# Minibinder recognition of a Bacteroidota fibronectin type-III domain-containing protein

Target sequence: MTKDNFFRIVQRLSAIGRRTILPVIFIAFASLPFACDDDYVLMPKLETLKASDADITSNSALLKGRIIWTGNQKILEYGIELSKNTLFNPSDTNSIKHSPDTGIYAIPFTGLEPGTQYYFKAYVLINTAQVYSQNVEKFTTKSN

Starting binder: QDEQDRFIIETILTMSSVQAEIVRRAIERVQRRGSRRERRRGFNMLYQLAYLLRQRRQTRSPQSRERLREWIRRNMSEFMSPEEIEEFLAQL

Structure prediction before any mutation:
């Protein structure tokens, strides 16, 4: 961010009555320490893989995620979040705790409703927070 | 560096005024740390907060919300008072 762009952002904050934010934002940019790349947080990148028809039954699915790049954060769990709706509310999760050898991990779900469309996305657990893939995938369970 | 600074600023612009003021005070506390290493650690925590807040906006998952609330309680206690944390969470 150039200093001119930062100044314009600060002016907009002042115009909307956020005056107490202005000095801190300016000081933060002016006072940030120099550090090597190894000191910065690098968040992981992952993707949700398309469901394979061979992995879907009337009441179960084996769903997969892929770690594109691990970054430098300790990943505690490799998981999938599943839901009948695109808002993921409500949703269900399942995960494994060991890193995948190939970067691809597979997560089983059972007790699913037949002939039903589901949405899913990959996530990892860093500390206690879920970090998601950008993409969502879907499948439909087979009919009975 | 510049991308992470911009990311933090852009995220602050989308917070409630209550949350933004709490983060402003947290930034000041980070900047007052005596060592370069401690200031870097504090900045990294603020960047992670911003990152997780942005990801939260992409889903209404109740579990994701509760895990983010736990992450904030656990990881922001060094830079926010208990009262600031609860007030931040009330806006979440």
């Amino acid at each position: 961010m150039t200093k001119d762009n930062f100044f314009r952002i600060v002016q907009r904050l002042s115009a909307i009555g956020r005056r107490t934010i202005l000095p801190v934002i300016f000081i933060a940019f002016a006072s940030l320490p120099f550090a090597c790349d190894d000191d910065y947080v690098l968040m992981p990148k992952l993707e949700t893989l398309k469901a394979s028809d061979a992995d879907i039954t009337s009441n179960s699915a084996l769903l997969k995620g892929r770690i594109i790049w691990t970054g430098n954060q300790k990943i505690l769990e490799y998981g999938i979040e599943l839901s009948k709706n695109t808002l993921f509310n409500p949703s269900d999760t399942n995960s494994i705790k060991h890193s995948p050898d190939t970067g691809i991990y597979a997560i089983p779900f059972t007790g699913l409703e037949p002939g039903t469309q589901y949405y899913f996305k990959a996530y990892v657990l860093i500390n206690t927070a879920q970090v998601y893939s950008q993409n969502v995938e879907k499948f439909t369970t087979k009919s009975n | 560096q510049d991308e992470q600074d911009r990311f933090i600023i852009e995220t602050i612009l989308t917070m409630s005024s209550v949350q933004a003021e709490i983060v402003r005070r947290a930034i000041e506390r980070v900047q007052r740390r005596g060592s370069r290493r401690e200031r870097r650690r504090g900045f990294n925590m603020l960047y992670q907060l911003a990152y997780l807040l942005r990801q939260r906006r992409q889903t209404r998952s109740p579990q994701s919300r509760e895990r983010l609330r736990e992450w904030i309680r656990r990881n922001m206690s060094e830079f926010m008072s208990p009262e600031e944390i609860e007030e931040f969470l009330a806006q979440l």

All structures and binding effects described here are computational predictions, not measurements.

## 1. S35T/R74L

The predicted effect of S35T/R74L is stronger binding. In binder helix 4, R74 hydrogen-bonds to target N127, whereas leucine only brushes N127 and T128. Loop position 35 makes no lasting contact either way. The contacts do not explain the gain, but they suggest this hydrogen bond is dispensable. Both mutations are kept.

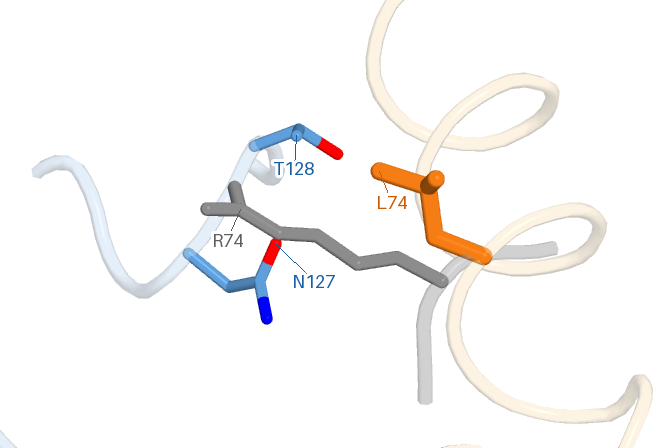
R74L beside target N127 and T128, with the old side chain gray, the new one orange and target residues blue. Here and below, any dashes link polar atoms that lie close in one sampled model; only those that persist from model to model count as bonds in the text.

## 2. D5G/R67K

As a result of D5G/R67K, predicted affinity falls sharply from the best design so far. Lysine in helix 4 still lies against target L125, T128 and Q130, but lacks R67's hydrogen bonds to the latter two. Arginine's broader hydrogen-bonding group may matter here, although glycine could also destabilize helix 1. Neither mutation is kept.

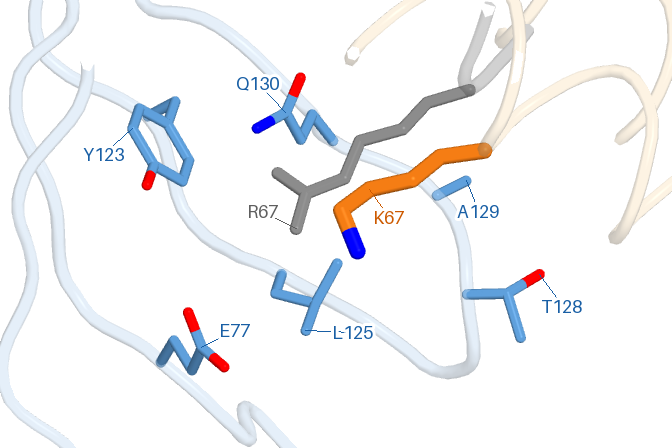
R67K among target E77, L125, T128 and Q130.

## 3. Q1Y/Q31M

With Q1Y/Q31M in place, the binder is predicted to underperform the best design so far. Its first residue leaves target Y40 for M1 and F29, and binder D2 takes over at Y40. In helix 2, position 31 moves from target I27 to A28. These exchanges do not explain the decline, and both mutations are dropped.

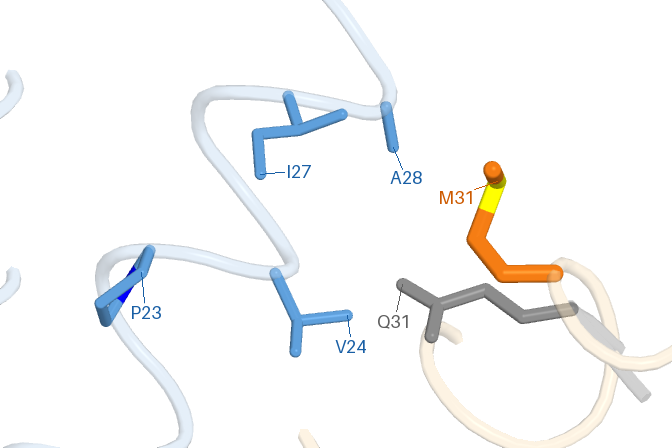
Q31M near target I27 and A28.

## 4. Q1M/E87R

Predicted affinity for Q1M/E87R improves on the best design so far. Methionine likewise settles against target M1 and F29, while binder D2 hydrogen-bonds to target Y40. Its flexible, nonpolar chain may suit those neighbours, but mutant 3 rearranges similarly and loses ground. E87R reverses a charge in helix 5 without steady target contact and could also contribute. Both are kept.

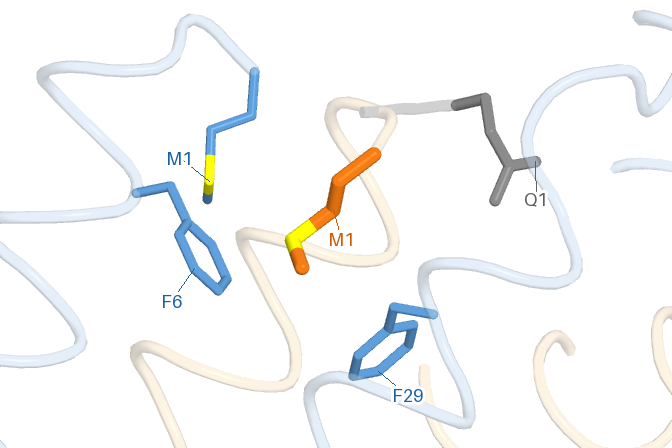
Q1M near target M1, F6 and F29, with the old binder laid onto the new pose.

## 5. Q31R/L53S/Q58E

Binding is expected to strengthen with Q31R/L53S/Q58E. Position 31 trades a hydrogen bond to target S31 for a light touch on A28. In helix 3, position 53 stays off the interface, while E58 now grazes target T86, L87 and K121. Attraction to that lysine is plausible, but no mutation can be credited alone. All three are kept.

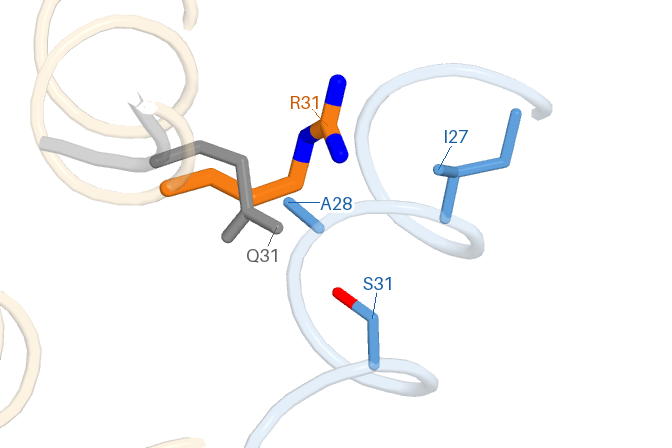
Q31R near target I27, A28 and S31.

## 6. T59S/R60G

T59S/R60G causes a large drop in computed affinity. Both positions lie in the loop between helices 3 and 4. T59 loses its contact with target Y132, and R60 loses its packing and backbone hydrogen bond with target L87. The pose shifts, and binder R67's salt bridge to target E77 breaks. Smaller residues may leave the loop too mobile. Both are discarded.

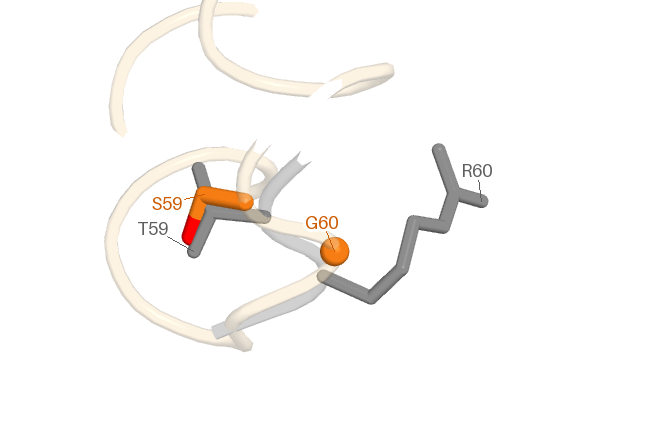
T59S/R60G, with the old binder laid onto the new pose and no target residue close enough to draw.

## 7. E3P/D5E/W71F

Carrying E3P/D5E/W71F, the binder is predicted to fall far short of the best design so far. In helix 4, phenylalanine retains W71's backbone hydrogen bond to target T128 but not its packing against N127 and A129. Positions 3 and 5 make no lasting contact, though proline could disturb helix 1. The pose shifts, and binder Q4 releases target V41. None is retained.

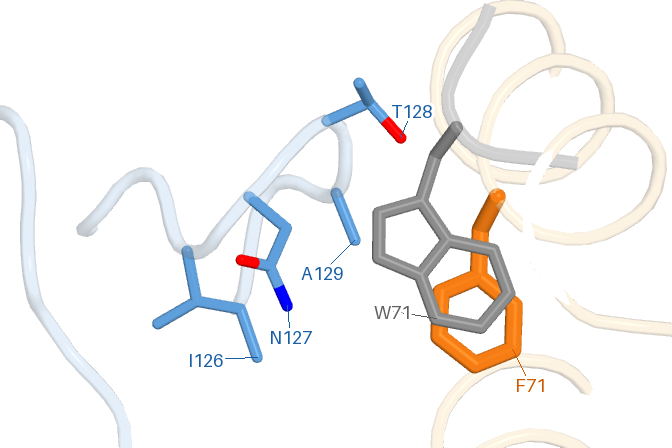
W71F beside target N127, T128 and A129.

## 8. W71F/L89A

For W71F/L89A, the prediction is a steep decline in affinity. This time F71 preserves tryptophan's contacts with target N127, T128 and A129, and position 89 in helix 5 stays off the interface. The contacts explain little; a smaller ring may cover less surface, or alanine may loosen the binder's fold. Both are dropped.

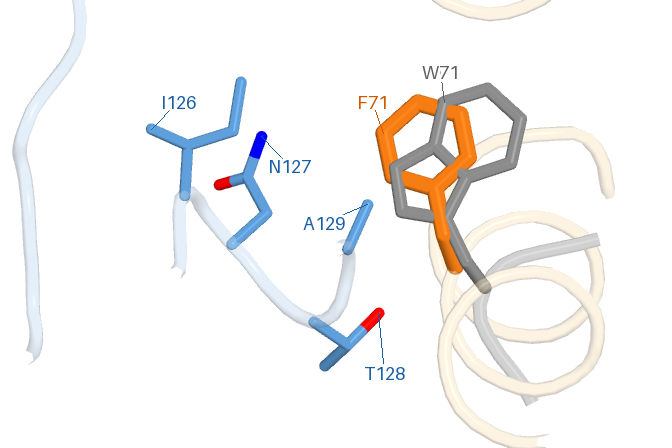
W71F alongside target I126, N127, T128 and A129.

## 9. Q48L/R60G

The predicted effect of Q48L/R60G is much weaker binding. In helix 3, leucine gives up Q48's hydrogen bond to target Q73 and rests against V41 and M43. G60 loses the backbone bond to target L87, and binder S61 loses its own to target F88. As in mutant 6, glycine accompanies a loosened loop. Neither mutation stays.

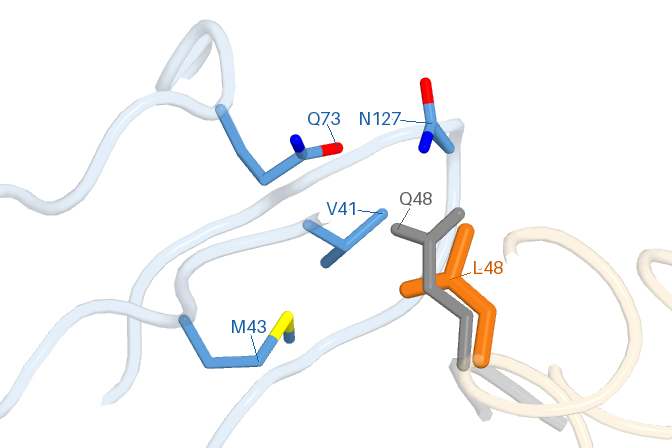
Q48L near target V41, M43 and Q73.

## 10. V23A/W71F/E78D

With V23A/W71F/E78D, predicted affinity decreases greatly. The mutant cannot be placed reliably on the target, so its contacts are unknown. Of the original residues, only W71 holds the target steadily, but changes at V23 in helix 2 and E78 in a loop could affect folding. All are discarded.

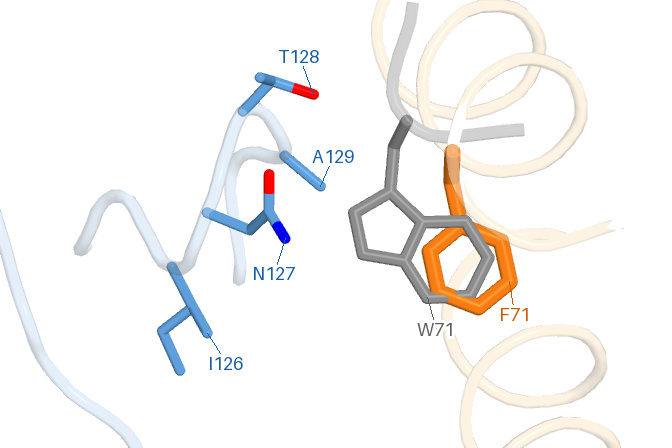
W71F near target N127, T128 and A129, with the mutant laid onto the earlier design's pose.

## 11. Y47W/R60Q

Once Y47W/R60Q is introduced, the modelled binder badly underperforms the best design so far. The larger ring in helix 3 contacts target M43 instead of V41, and the pose shifts. Q60 retains arginine's packing and backbone bond with target L87. Either the added bulk or the lost charge could be responsible. Neither mutation is kept.

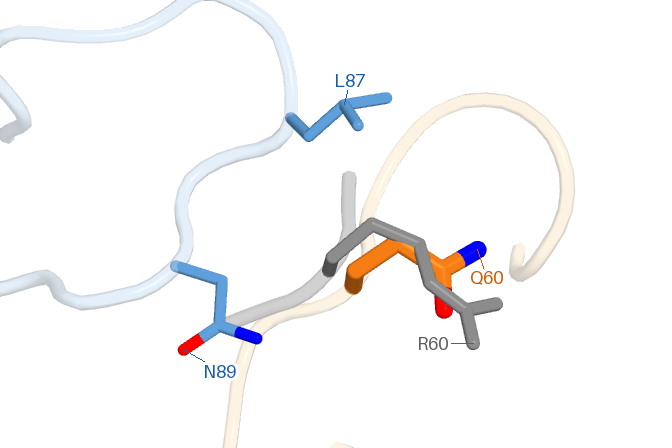
R60Q beside target L87 and N89.

## 12. D5E/Q48L/W71F

The affinity forecast for D5E/Q48L/W71F is a decline from the best design so far. E5 gains contact with target F29, and L48 again exchanges target Q73 for M43. F71 keeps target N127 and T128 but loses A129, and binder R67's salt bridge to target E77 disappears. A weakened hold by helix 4 may be the cause. All are dropped.

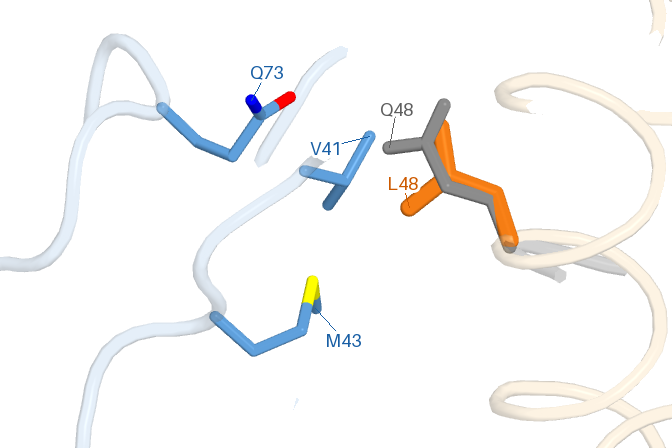
Q48L among target V41, M43 and Q73.

## 13. E28R/Q48L

E28R/Q48L is expected to make binding neither stronger nor weaker. In helix 2, position 28 loses a marginal contact with target V24. L48 again lies against target V41 and M43, and this nonpolar contact may offset the lost hydrogen bond to Q73. The declines in mutants 9 and 12 therefore probably owe more to their other mutations. The best design so far is unchanged.

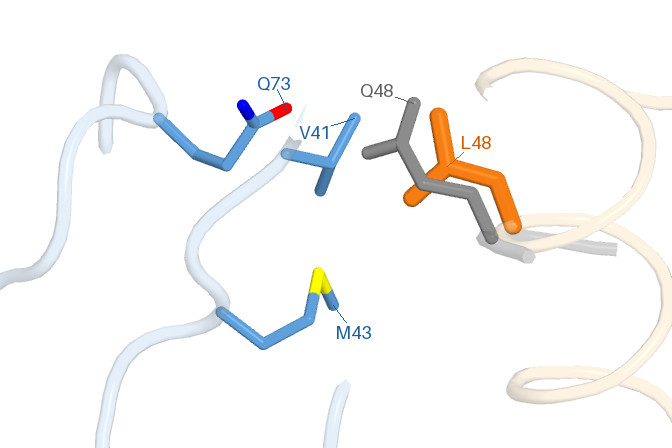
Q48L next to target V41, M43 and Q73.

## 14. Q4N/R31Q

As a result of Q4N/R31Q, computed affinity decreases. In helix 1, Q4 lies against target Y40 and hydrogen-bonds to the backbone of V41; asparagine, one carbon shorter, only skims them, suggesting that reach matters. Position 31 swaps a faint contact with target A28 for one with F29. Both mutations are dropped.

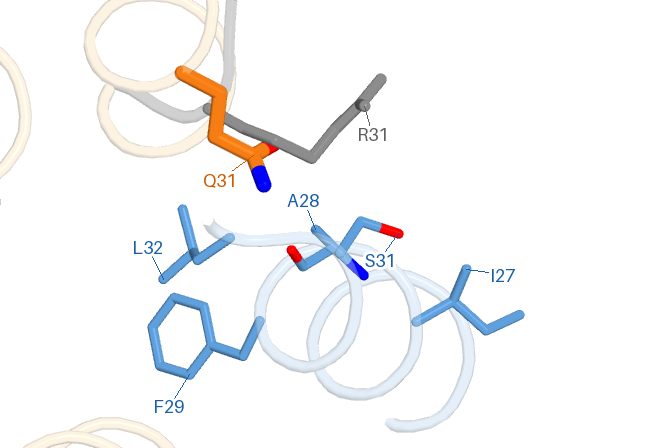
R31Q near target A28, F29 and S31.

## 15. D5E/R6S/E58L

With D5E/R6S/E58L in place, predicted binding is far weaker than for the best design so far. Positions 5 and 6 make no steady contact. L58 gains packing against target Y132 and a backbone bond to K121, but the pose shifts, and binder Q4, Q48 and Q55 lose hydrogen bonds to target V41, Q73 and Q130, respectively. These losses may outweigh the local gain. None is retained.

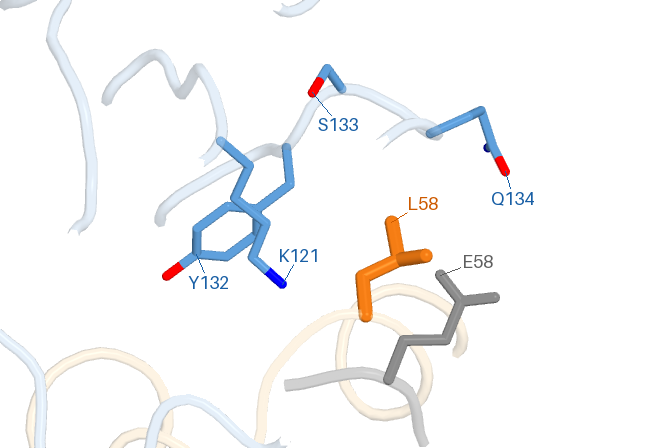
E58L near target K121 and Y132.

## 16. R24K/F43W/S61T

The prediction for R24K/F43W/S61T is a large decline in affinity. K24 in helix 2 meets target T20 and V24, and W43 in helix 3 reaches target A28. In the loop, T61 still touches target F88 but loses S61's hydrogen bonds to E81, S91 and the F88 backbone. Binder R60 also releases target L87. Threonine's extra methyl may crowd this polar site, though its effect is not isolated. All are discarded.

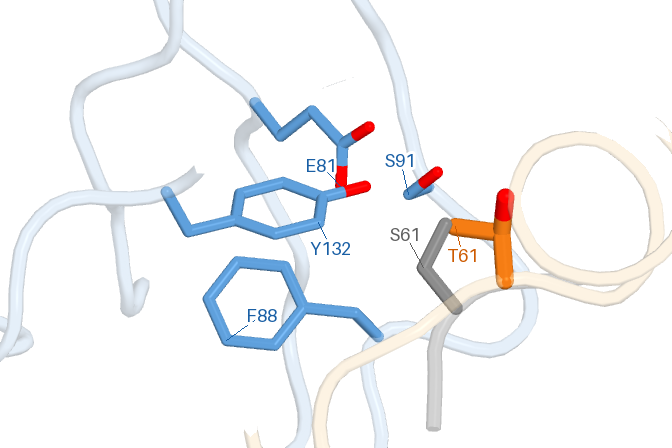
S61T among target E81, F88 and S91.

## What the target favors

The best design overall is mutant 5, which carries Q1M/Q31R/S35T/L53S/Q58E/R74L/E87R. It is predicted to bind far better than the starting binder, with a confidently modelled interface.

Final binder: MDEQDRFIIETILTMSSVQAEIVRRAIERVRRRGTRRERRRGFNMLYQLAYLSRQRRETRSPQSRERLREWIRLNMSEFMSPEEIERFLAQL

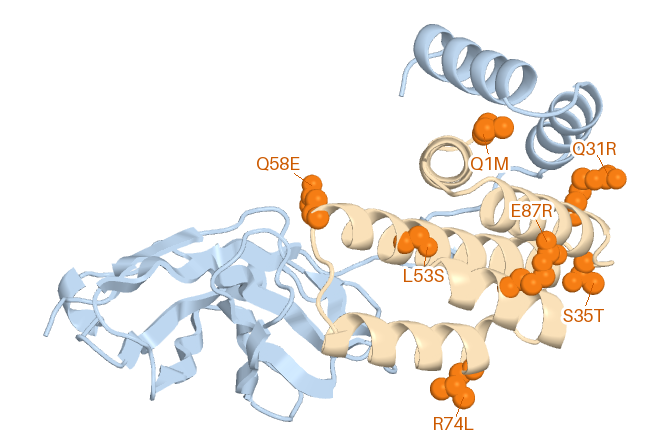
The final complex, with the target pale blue, the binder pale orange and side chains that differ from the start as orange spheres.

The predictions favor preserving the contacts of helices 3 and 4 and their connecting loop, although no mutation was tried alone. At one end, binder D2, Q4, R36, R40 and N44 supply polar and charged groups to target D39, Y40 and V41, with glutamine's length apparently useful at position 4. Aromatic Y47 and Y51 cover target V41, M43 and V131, while position 48 seems to accept glutamine or leucine.

At the other end, binder Q55 hydrogen-bonds to the backbone of target Q130 and Y132. The loop appears best served by T59 against target Y132, R60 along L87, and a small hydroxyl side chain at 61 facing E81 and S91. Helix 4 favors arginine at 67 for target E77 and Q130, and tryptophan at 71 for N127 and A129.

The predictions argue against shrinking positions 60, 67 or 71, or enlarging 47 or 61, even to chemically similar residues. All the predicted gains come from changes at the margins of the interface or away from it.